# Substitutions in a minibinder against a Colletotrichum cyclin

The target was a cyclin from the Colletotrichum acutatum species complex.

Target sequence: MPDMSRFPDGIREMRPDIVRHLQVAHAMLGLLPETLFLSVNIVDRFCCEQSFCGEAYYKLIGCTALWIASKYIEAKGRVPSLKRLMQFIPEGYYRDERFFIRLEMDILTELK

Starting binder sequence: MSLEEKLRKLIKKFSKGEINYVAATVAILELAAKHPKEVLKIIKESGLKAPKSKTGKEMFKIFKELIKKILKK

Structure prediction before any mutation:
Amino acid sequence: MPDMSRFPDGIREMRPDIVRHLQVAHAMLGLLPETLFLSVNIVDRFCCEQSFCGEAYYKLIGCTALWIASKYIEAKGRVPSLKRLMQFIPEGYYRDERFFIRLEMDILTELK
Amino acid sequence: MSLEEKLRKLIKKFSKGEINYVAATVAILELAAKHPKEVLKIIKESGLKAPKSKTGKEMFKIFKELIKKILKK
């Protein structure tokens, strides 16, 4: 079990809904169970290092983590496009590929 | 915490690079979508400044582009 005492305010309360969001996206994209497990691990590890995490940002982290995990676990032809992943983000001006690309770099830098 | 207090803290942290730039940008854009006139007023009053880092300046450019789209509506 991850140490929830290290998470920013509000993340403990949001985590079940975010994990459910990842489960839905994972199922609809037809990805392997290992991909889901890795994505949740990435989310938890990255969020421990964040000083602020609102719901929209947390969902962006989740989708980006799923994208990272897909590239690691899935066969190349099974990796979802950014366009497909963005469909799991609520409508808004932050639904932008540049955020996914920047966030992937930030996550990989922090975790590697 | 009031909208104004929340927004001023986010702007300050963004400018100083003390928060992930995507996190700050998304938070400010969410507030702007819900309270566009109030957010516009506070941004103008606080004098939002670009961060010094190369990455921060790039994110600031994206932020300005997106905030203009919200506030023109």
């Amino acid at each position: 079990m991850p140490d929830m005492s290290r998470f920013p305010d509000g993340i403990r309360e949001m985590r079940p809904d975010i994990v459910r969001h990842l489960q839905v996206a994972h199922a609809m994209l037809g990805l392997l169970p290992e991909t889901l497990f890795l994505s949740v691990n990435i989310v938890d590890r990255f969020c421990c290092e964040q000083s602020f995490c609102g719901e929209a940002y947390y969902k962006l982290i989740g989708c980006t983590a799923l994208w990272i995990a897909s590239k690691y676990i899935e066969a190349k032809g099974r990796v979802p496009s950014l366009k497909r992943l963005m469909q799991f983000i609520p409508e808004g001006y932050y639904r932008d590929e540049r955020f996914f690309i920047r966030l992937e770099m930030d996550i990989l830098t922090e975790l590697k | 915490m009031s909208l104004e207090e929340k927004l001023r803290k986010l702007i300050k942290k963004f400018s100083k690079g003390e928060i992930n730039y995507v996190a700050a940008t998304v938070a400010i854009l969410e507030l702007a979508a819900k309270h566009p006139k109030e957010v516009l007023k506070i941004i103008k009053e606080s004098g939002l400044k670009a961060p010094k880092s190369k990455t921060g300046k790039e994110m600031f450019k994206i932020f300005k582009e997106l905030i203009k789209k919200i506030l023109k509506k």

All structures and binding effects here are computed predictions that would need confirming by experiment.

1. The model suggested that A23E, E30D, I62V and K69E together left affinity far lower than in the starting design. The binder's Ala23 had rested on the target's Tyr57, Glu30 on Ala56 and Tyr94, Ile62 on Arg98 and Phe99, and Lys69 on Tyr93. The candidate could not be placed reliably. A charge against the Tyr57 ring may have been costly, but no substitution could be singled out.

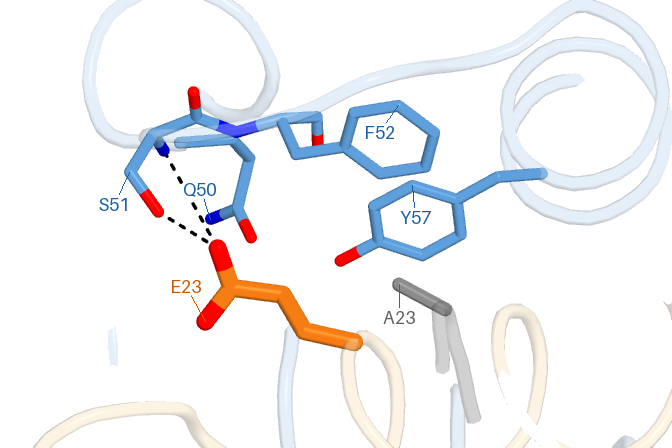
A23E near the target's Gln50, Ser51, Phe52 and Tyr57, with the old side chain gray, the new one orange and target residues blue. The close-ups each come from a single predicted structure, whose polar contacts are dashed; a bond that most other predictions lack is treated as absent in the text.

2. Basically, A23L, A27H, T55Y and I62V pushed predicted binding sharply downward. Leu23 spread from the target's Tyr57 to Phe46, Gln50, Phe52 and Ile61, while His27 left Phe52 to hydrogen-bond with Tyr57. Tyr55 added the target's Met105 to its Arg102 contact, and Val62 kept the same partners. The binder's Asn20, however, lost its hydrogen bond to Tyr57, so the extra bulk may have disturbed the fit around that ring.

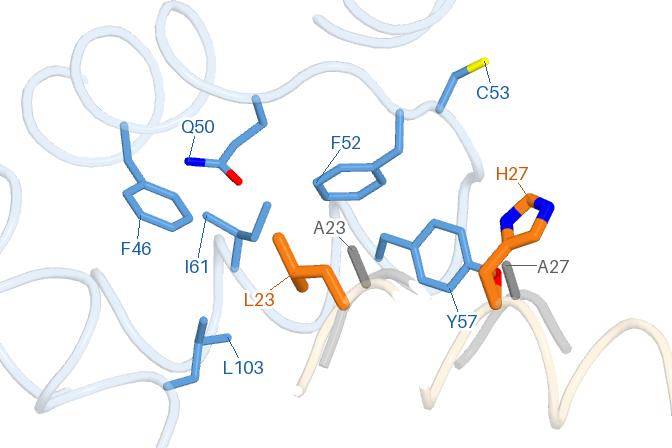
A23L and A27H among target residues including Phe46, Gln50, Phe52 and Tyr57.

3. Against the target, L66K with K73Q made for a better predicted binder, and this candidate became the current lead. Leu66 had touched the target's Phe99, whereas Lys66 formed a salt bridge with Asp96, despite lying near the positive Arg98. The binder's Thr55 also gained a hydrogen bond to Arg102. Position 73 made no lasting contact before or after, so the salt bridge seemed the likelier cause.

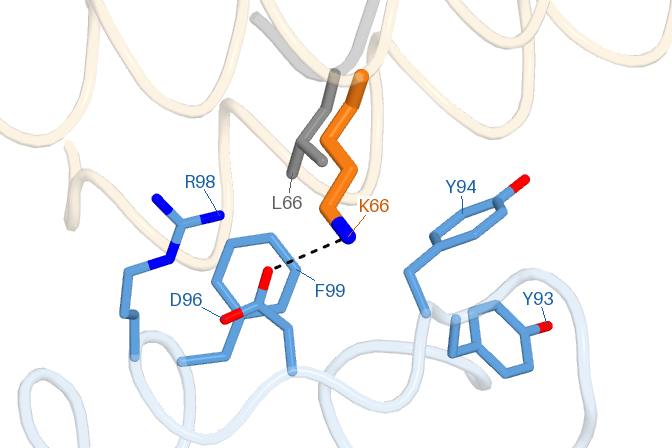
L66K with the target's Tyr93, Tyr94, Asp96, Arg98 and Phe99.

4. The computed verdict on N20L with K66E was greatly reduced binding. The binder's Asn20 had hydrogen-bonded to the target's Tyr57 and Asp106, which a leucine side chain cannot do, and Leu20 merely leaned on Phe46 and Asp106. Glu66, now sharing the charge of the target's Asp96, lost the salt bridge and left the interface. Either loss could have mattered.

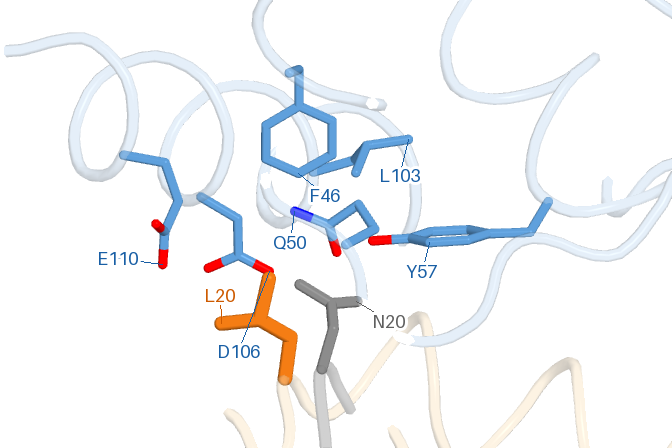
N20L near the target's Phe46, Tyr57 and Asp106.

5. The model suggested that K9E, T25V, E38K and K69E raised affinity, and all were carried into the current lead. Val25 met the target's Phe99 as threonine had, but with a methyl replacing the hydroxyl, plausibly a better match for an aromatic ring. Glu69 lay against the target's Tyr93, which Lys69 had ceased to hold. Positions 9 and 38 stayed outside the interface, and the individual contributions remained unresolved.

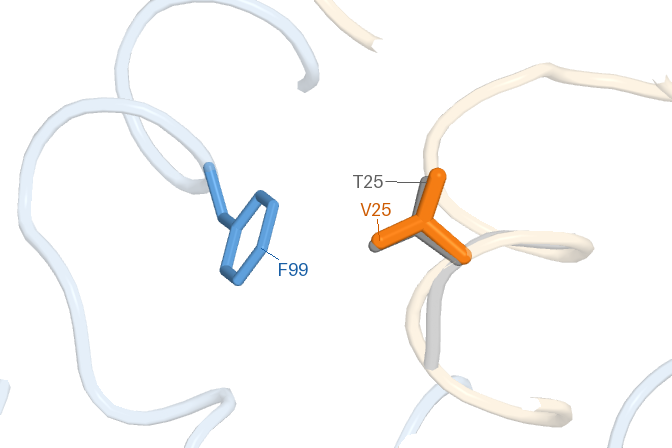
T25V beside the target's Phe99.

6. E65R with I70L drove predicted binding steeply downward. The binder's Glu65 had formed a salt bridge with the target's Arg98, and arginine replaced that attraction with neighbouring positive charges. Leu70 touched the target's Tyr93 just as isoleucine had, making the charge reversal the more probable culprit.

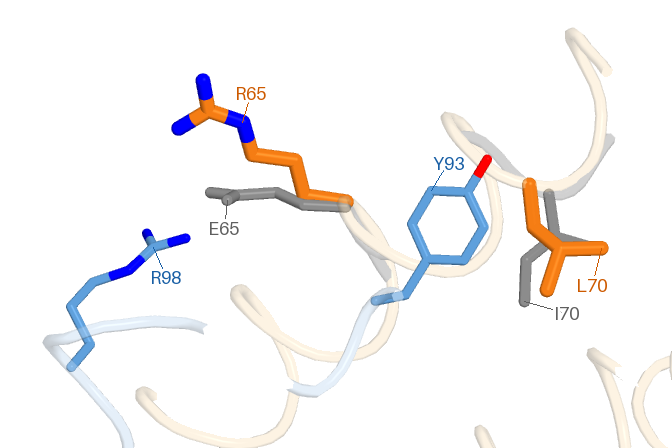
E65R and I70L with the target's Tyr93 and Arg98.

7. L29V with E69F made for a worse binder in the prediction. Leu29 had spanned the target's Tyr93 and Phe99, while the shorter valine touched Tyr93 and Tyr94. Phe69 stayed on Tyr93. The binder's Glu30 gained a backbone hydrogen bond to Tyr94 and Lys66 reached Phe99, but these did not compensate, perhaps because valine filled the space less well and is less favourable in a helix.

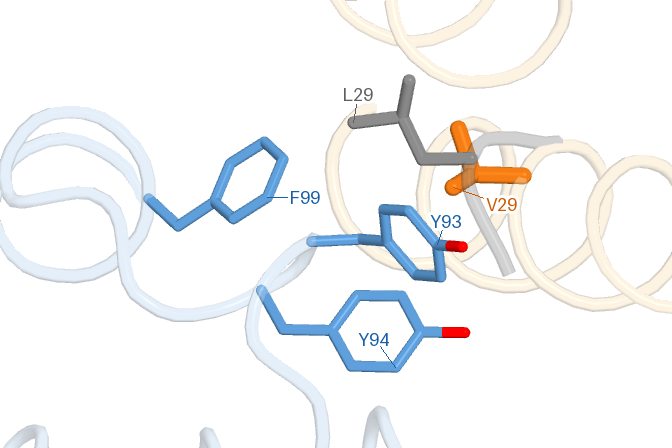
L29V among the target's Tyr93, Tyr94 and Phe99.

8. For E30Q with E65Y, the computed verdict was reduced binding. Glu30 had sat against the target's Ala56, which Gln30 only grazed. Tyr65 gave up the salt bridge to the target's Arg98 and found no stable partner. Both substitutions removed a negative charge and loosened a contact, so both may have contributed.

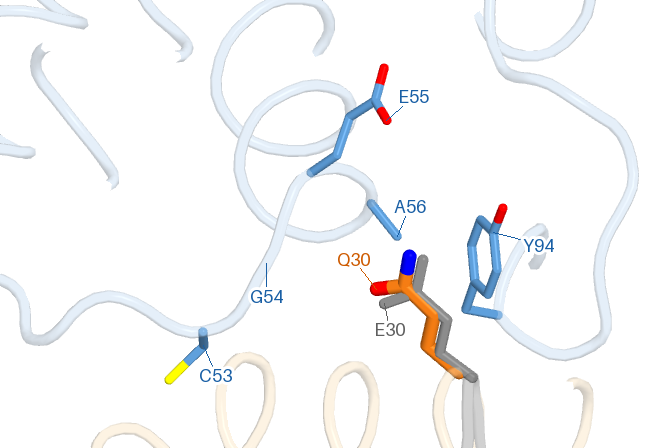
E30Q near the target's Gly54, Glu55, Ala56 and Tyr94.

9. According to the model, V26I, A27V and E69L left affinity lower than before. Ile26 kept the target's Ala56, Leu60 and Tyr94 and added Tyr57 and Phe99. Val27 moved from the target's Phe52 to Phe7, and Leu69 remained on Tyr93. Elsewhere, the binder's Leu3 reached Met4 and Leu10 reached Phe52, while Ala33 lost Tyr93. The broader contact did not explain the decline, though larger branched side chains may have shifted how the helix sat.

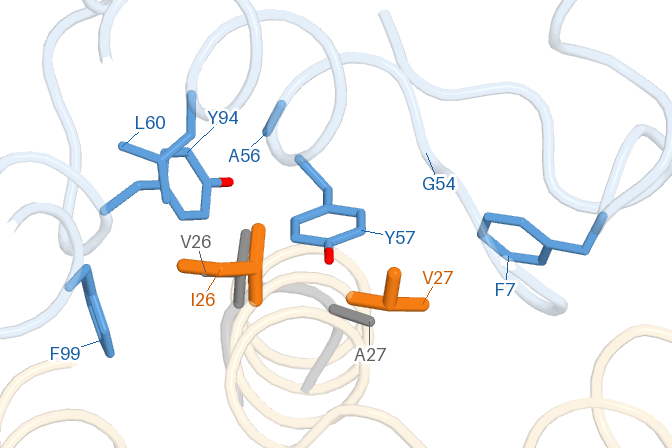
V26I and A27V with target residues including Phe7, Ala56, Leu60, Tyr94 and Phe99.

10. Together, V22I, I62M, E65D and E69L sent predicted binding a long way down. Ile22 added the target's Leu103 to Tyr57 and Arg102, and Met62 added Asp96 to Arg98 and Phe99. Leu69, though, lost Tyr93, and Asp65 scarcely reached Arg98. Aspartate has the charge of glutamate but is one carbon shorter, suggesting that the salt bridge needed length as well.

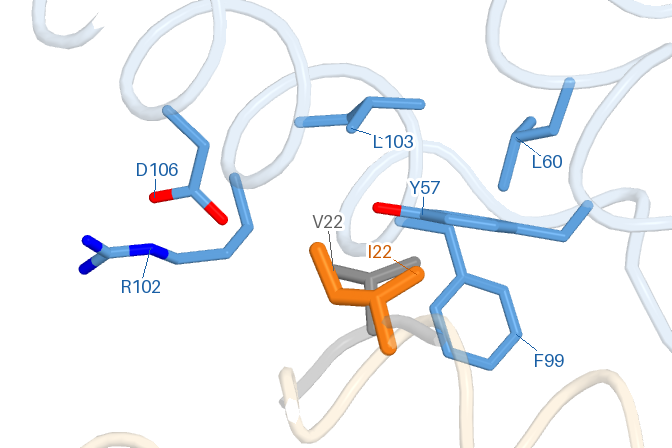
V22I with target residues including Tyr57, Arg102 and Leu103.

11. Against the target, E65K with E69V gave a weaker predicted binder. Lys65 could not pair with the target's Arg98, and Val69 no longer held Tyr93. New contacts from the binder's Leu10 to Phe52, and from Val26 and Lys66 to Phe99, apparently did not make up for those losses.

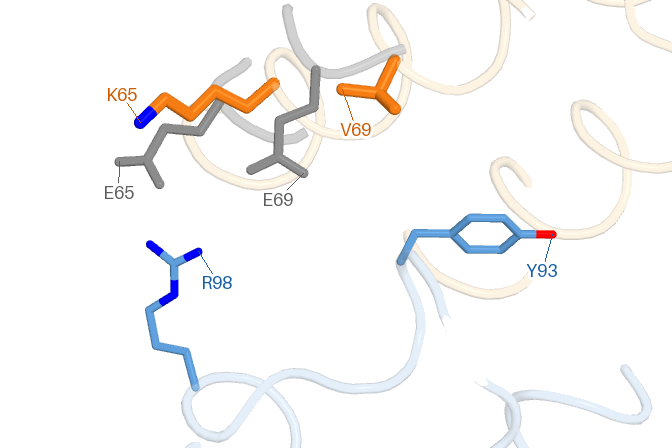
E65K and E69V with the target's Tyr93 and Arg98.

12. The modelled verdict on A23M with L29F was much poorer binding. Met23 reached the target's Phe52 as well as Tyr57, and Phe29 kept Tyr93 but lost Phe99. The binder's Glu30 gained a hydrogen bond to the Ala56 backbone, yet Ala33 and Glu69 both came away from Tyr93. The larger side chains may have pried that edge of the interface open.

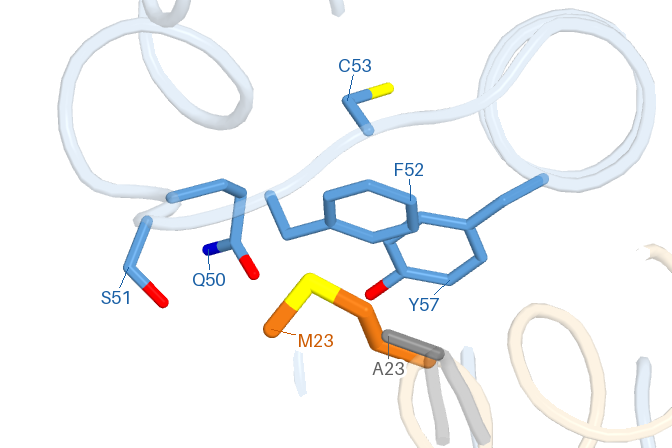
A23M near target residues including Gln50, Phe52 and Tyr57.

13. The model put affinity far lower with A27R, E30Q, A33E and K66V, and offered no dependable complex. In the current lead, Ala27 touched the target's Phe52, Glu30 touched Ala56, and Ala33 touched Tyr93. Lys66 both paired with Asp96 and hydrogen-bonded to the Tyr93 backbone. A valine side chain could do neither, although the new charges beside aromatic rings might equally have been responsible.

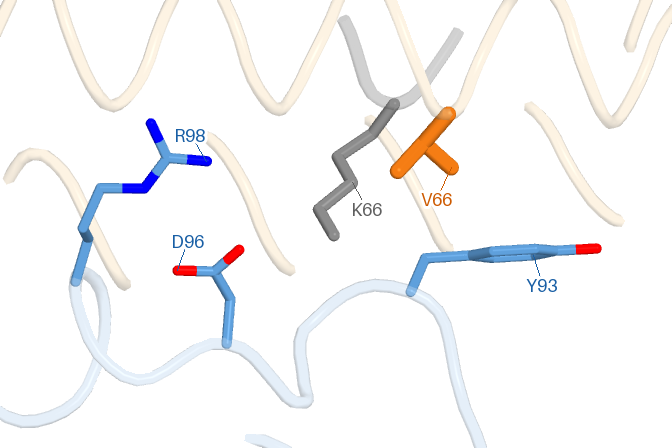
K66V with the target's Tyr93, Asp96 and Arg98.

14. Basically, A27E with I70L moved predicted binding nowhere, and the current lead was retained. Glu27 kept the target's Phe52, added Gly54, and hydrogen-bonded to the backbone of Ala56 and Tyr57. Leu70 stayed on Tyr93, while the binder's Ala33 lost it. Position 27 could evidently accommodate a longer side chain, but the new bonds may only have repaid the cost of taking a carboxylate out of water.

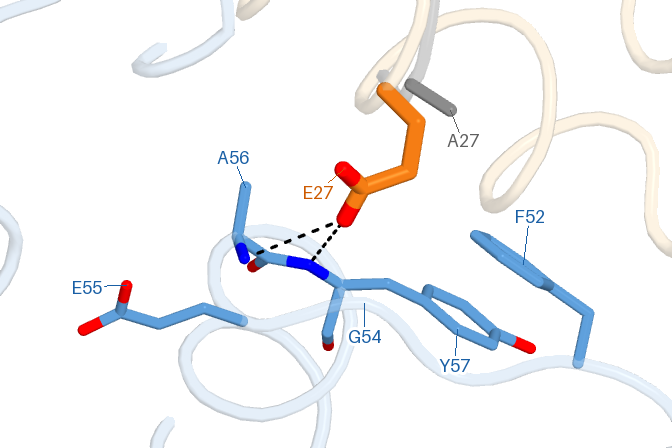
A27E with the target's Phe52, Gly54, Glu55, Ala56 and Tyr57.

15. V25T, M59R, I62M and I70L made for a far worse predicted binder, with no trustworthy placement on the target. The binder's Val25, Met59 and Ile62 had all gathered around the target's Phe99, and Ile70 had touched Tyr93. Met59 also lay against the target's Arg102, so arginine there would bring like charges together beside a nonpolar patch. That was a plausible cause, but an untested one.

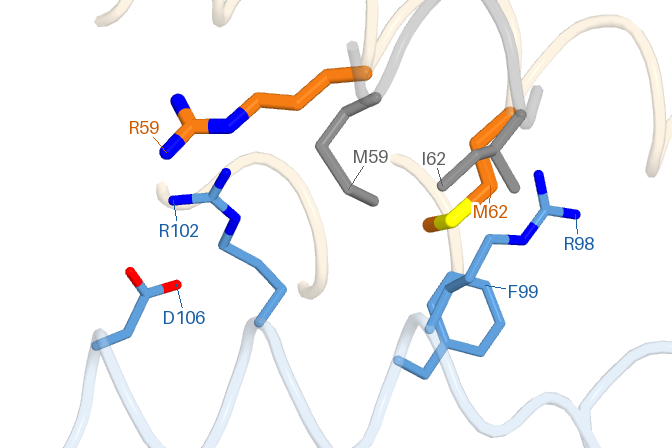
M59R and I62M near the target's Arg98, Phe99, Arg102 and Asp106.

16. The computed verdict on Y21N, A27G and L40E was improved binding, and this candidate became the current lead. Gly27 only brushed the target's Phe52, where alanine had rested, while the binder's Leu10 gained Phe52 and Val26 gained Phe99. Glu30 came near the target's similarly charged Glu55. Removing a methyl may have let the helix settle, but those same packing gains had appeared in unimproved candidates. Positions 21 and 40 made no lasting target contact and could have acted through the binder's own structure.

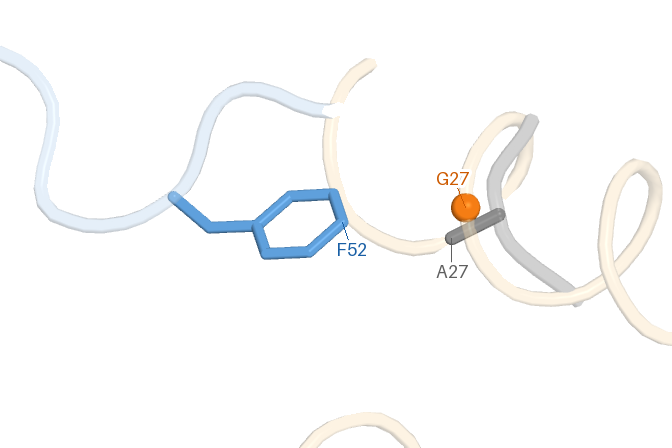
A27G beside the target's Phe52.

17. The model suggested that N21Y, V25T, G27A and K66L, all returns to starting residues, lowered affinity. Leu66 exchanged the target's Tyr93 and the Asp96 salt bridge for Phe99, and Thr25 put a hydroxyl back near that ring. Ala27 just grazed Cys53, and Tyr21 stayed clear of the target. The binder's Leu10 also lost Phe52, and Val26 lost Leu60. This supported the earlier changes as a group without separating them.

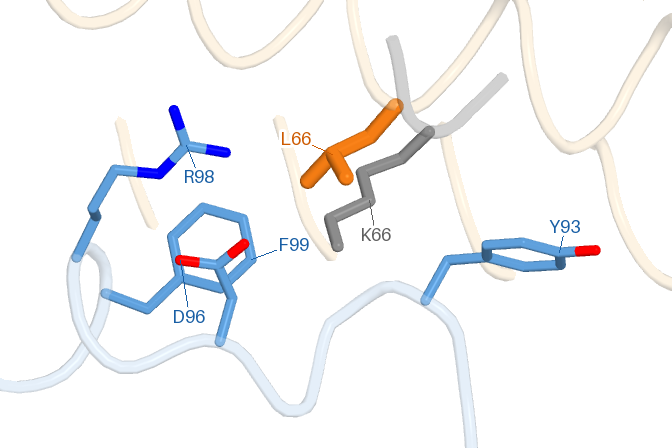
K66L with the target's Tyr93, Asp96, Arg98 and Phe99.

18. L29A with K66L pushed predicted binding far downward. Leu29, by now resting on the target's Tyr94, gave way to an alanine touching Tyr93. Leu66 lay on Tyr93 and Phe99 but had no salt bridge to Asp96. The binder's Glu30 also lost Ala56, and Gln73 lost a hydrogen bond to Tyr93. Extra packing on Phe99 again seemed a poor replacement for the charge pair, and the small alanine probably left a gap.

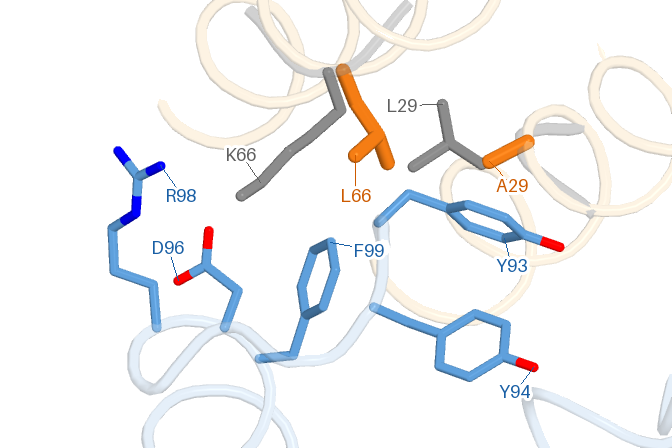
L29A and K66L with the target's Tyr93, Tyr94, Asp96, Arg98 and Phe99.

19. Against the target, L3F with F63L made for an essentially unchanged binder in the prediction, and neither was kept. Neither position held the target before or after. The binder's Val22 and Leu29 picked up Phe99, while Glu30 lost its backbone hydrogen bond to Tyr94. These nonpolar exchanges outside the interface appeared to be tolerated.

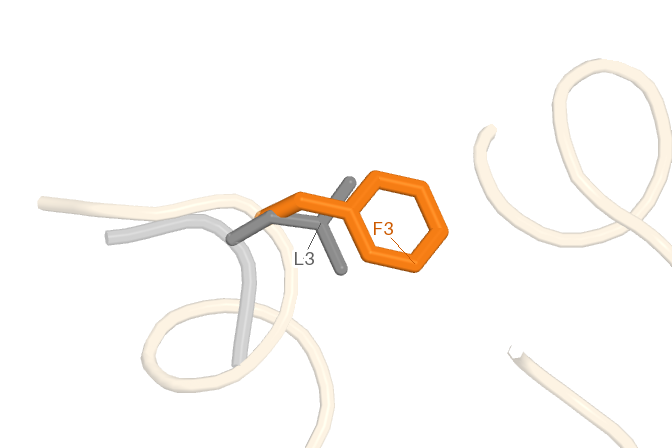
L3F, with no target residue close enough to be drawn.

The best design was candidate 16, carrying K9E, Y21N, T25V, A27G, E38K, L40E, L66K, K69E and K73Q. It was predicted to bind far better than the starting design, with a confidently modelled interface.

Final binder sequence: MSLEEKLRELIKKFSKGEINNVAAVVGILELAAKHPKKVEKIIKESGLKAPKSKTGKEMFKIFKEKIKEILKQ

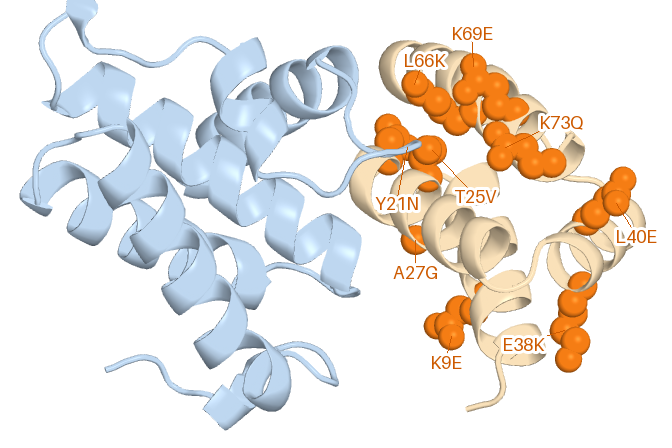
The final complex, with the target pale blue, the binder pale orange and side chains that differ from the start as orange spheres.

The predictions favoured a nonpolar centre of moderately sized side chains, with the binder's Val25, Val26, Met59 and Ile62 around the target's Phe99, Val22 and Ala23 on Tyr57, and Leu29 on Tyr94. Around it they favoured well-matched polar partners: the binder's Asn20 for the target's Tyr57 and Asp106, Glu30 for the Ala56 backbone, Glu65 for Arg98, and Lys66 for Asp96. The binder's Glu69, Ile70 and Gln73 covered the target's Tyr93, and glycine at 27 accompanied the best result, although alanine and glutamate were tolerated there.

Predicted binding fell in every candidate that enlarged binder position 23 or replaced Leu29, Glu65 or Lys66. Because substitutions came in groups, these were trends and not isolated effects. Overall, the predictions favoured keeping both salt bridges, and avoiding like charges beside the target's Asp96, Arg98 and Arg102 unless an opposite charge was within reach. They gave little reason to add bulk merely to touch more of the target.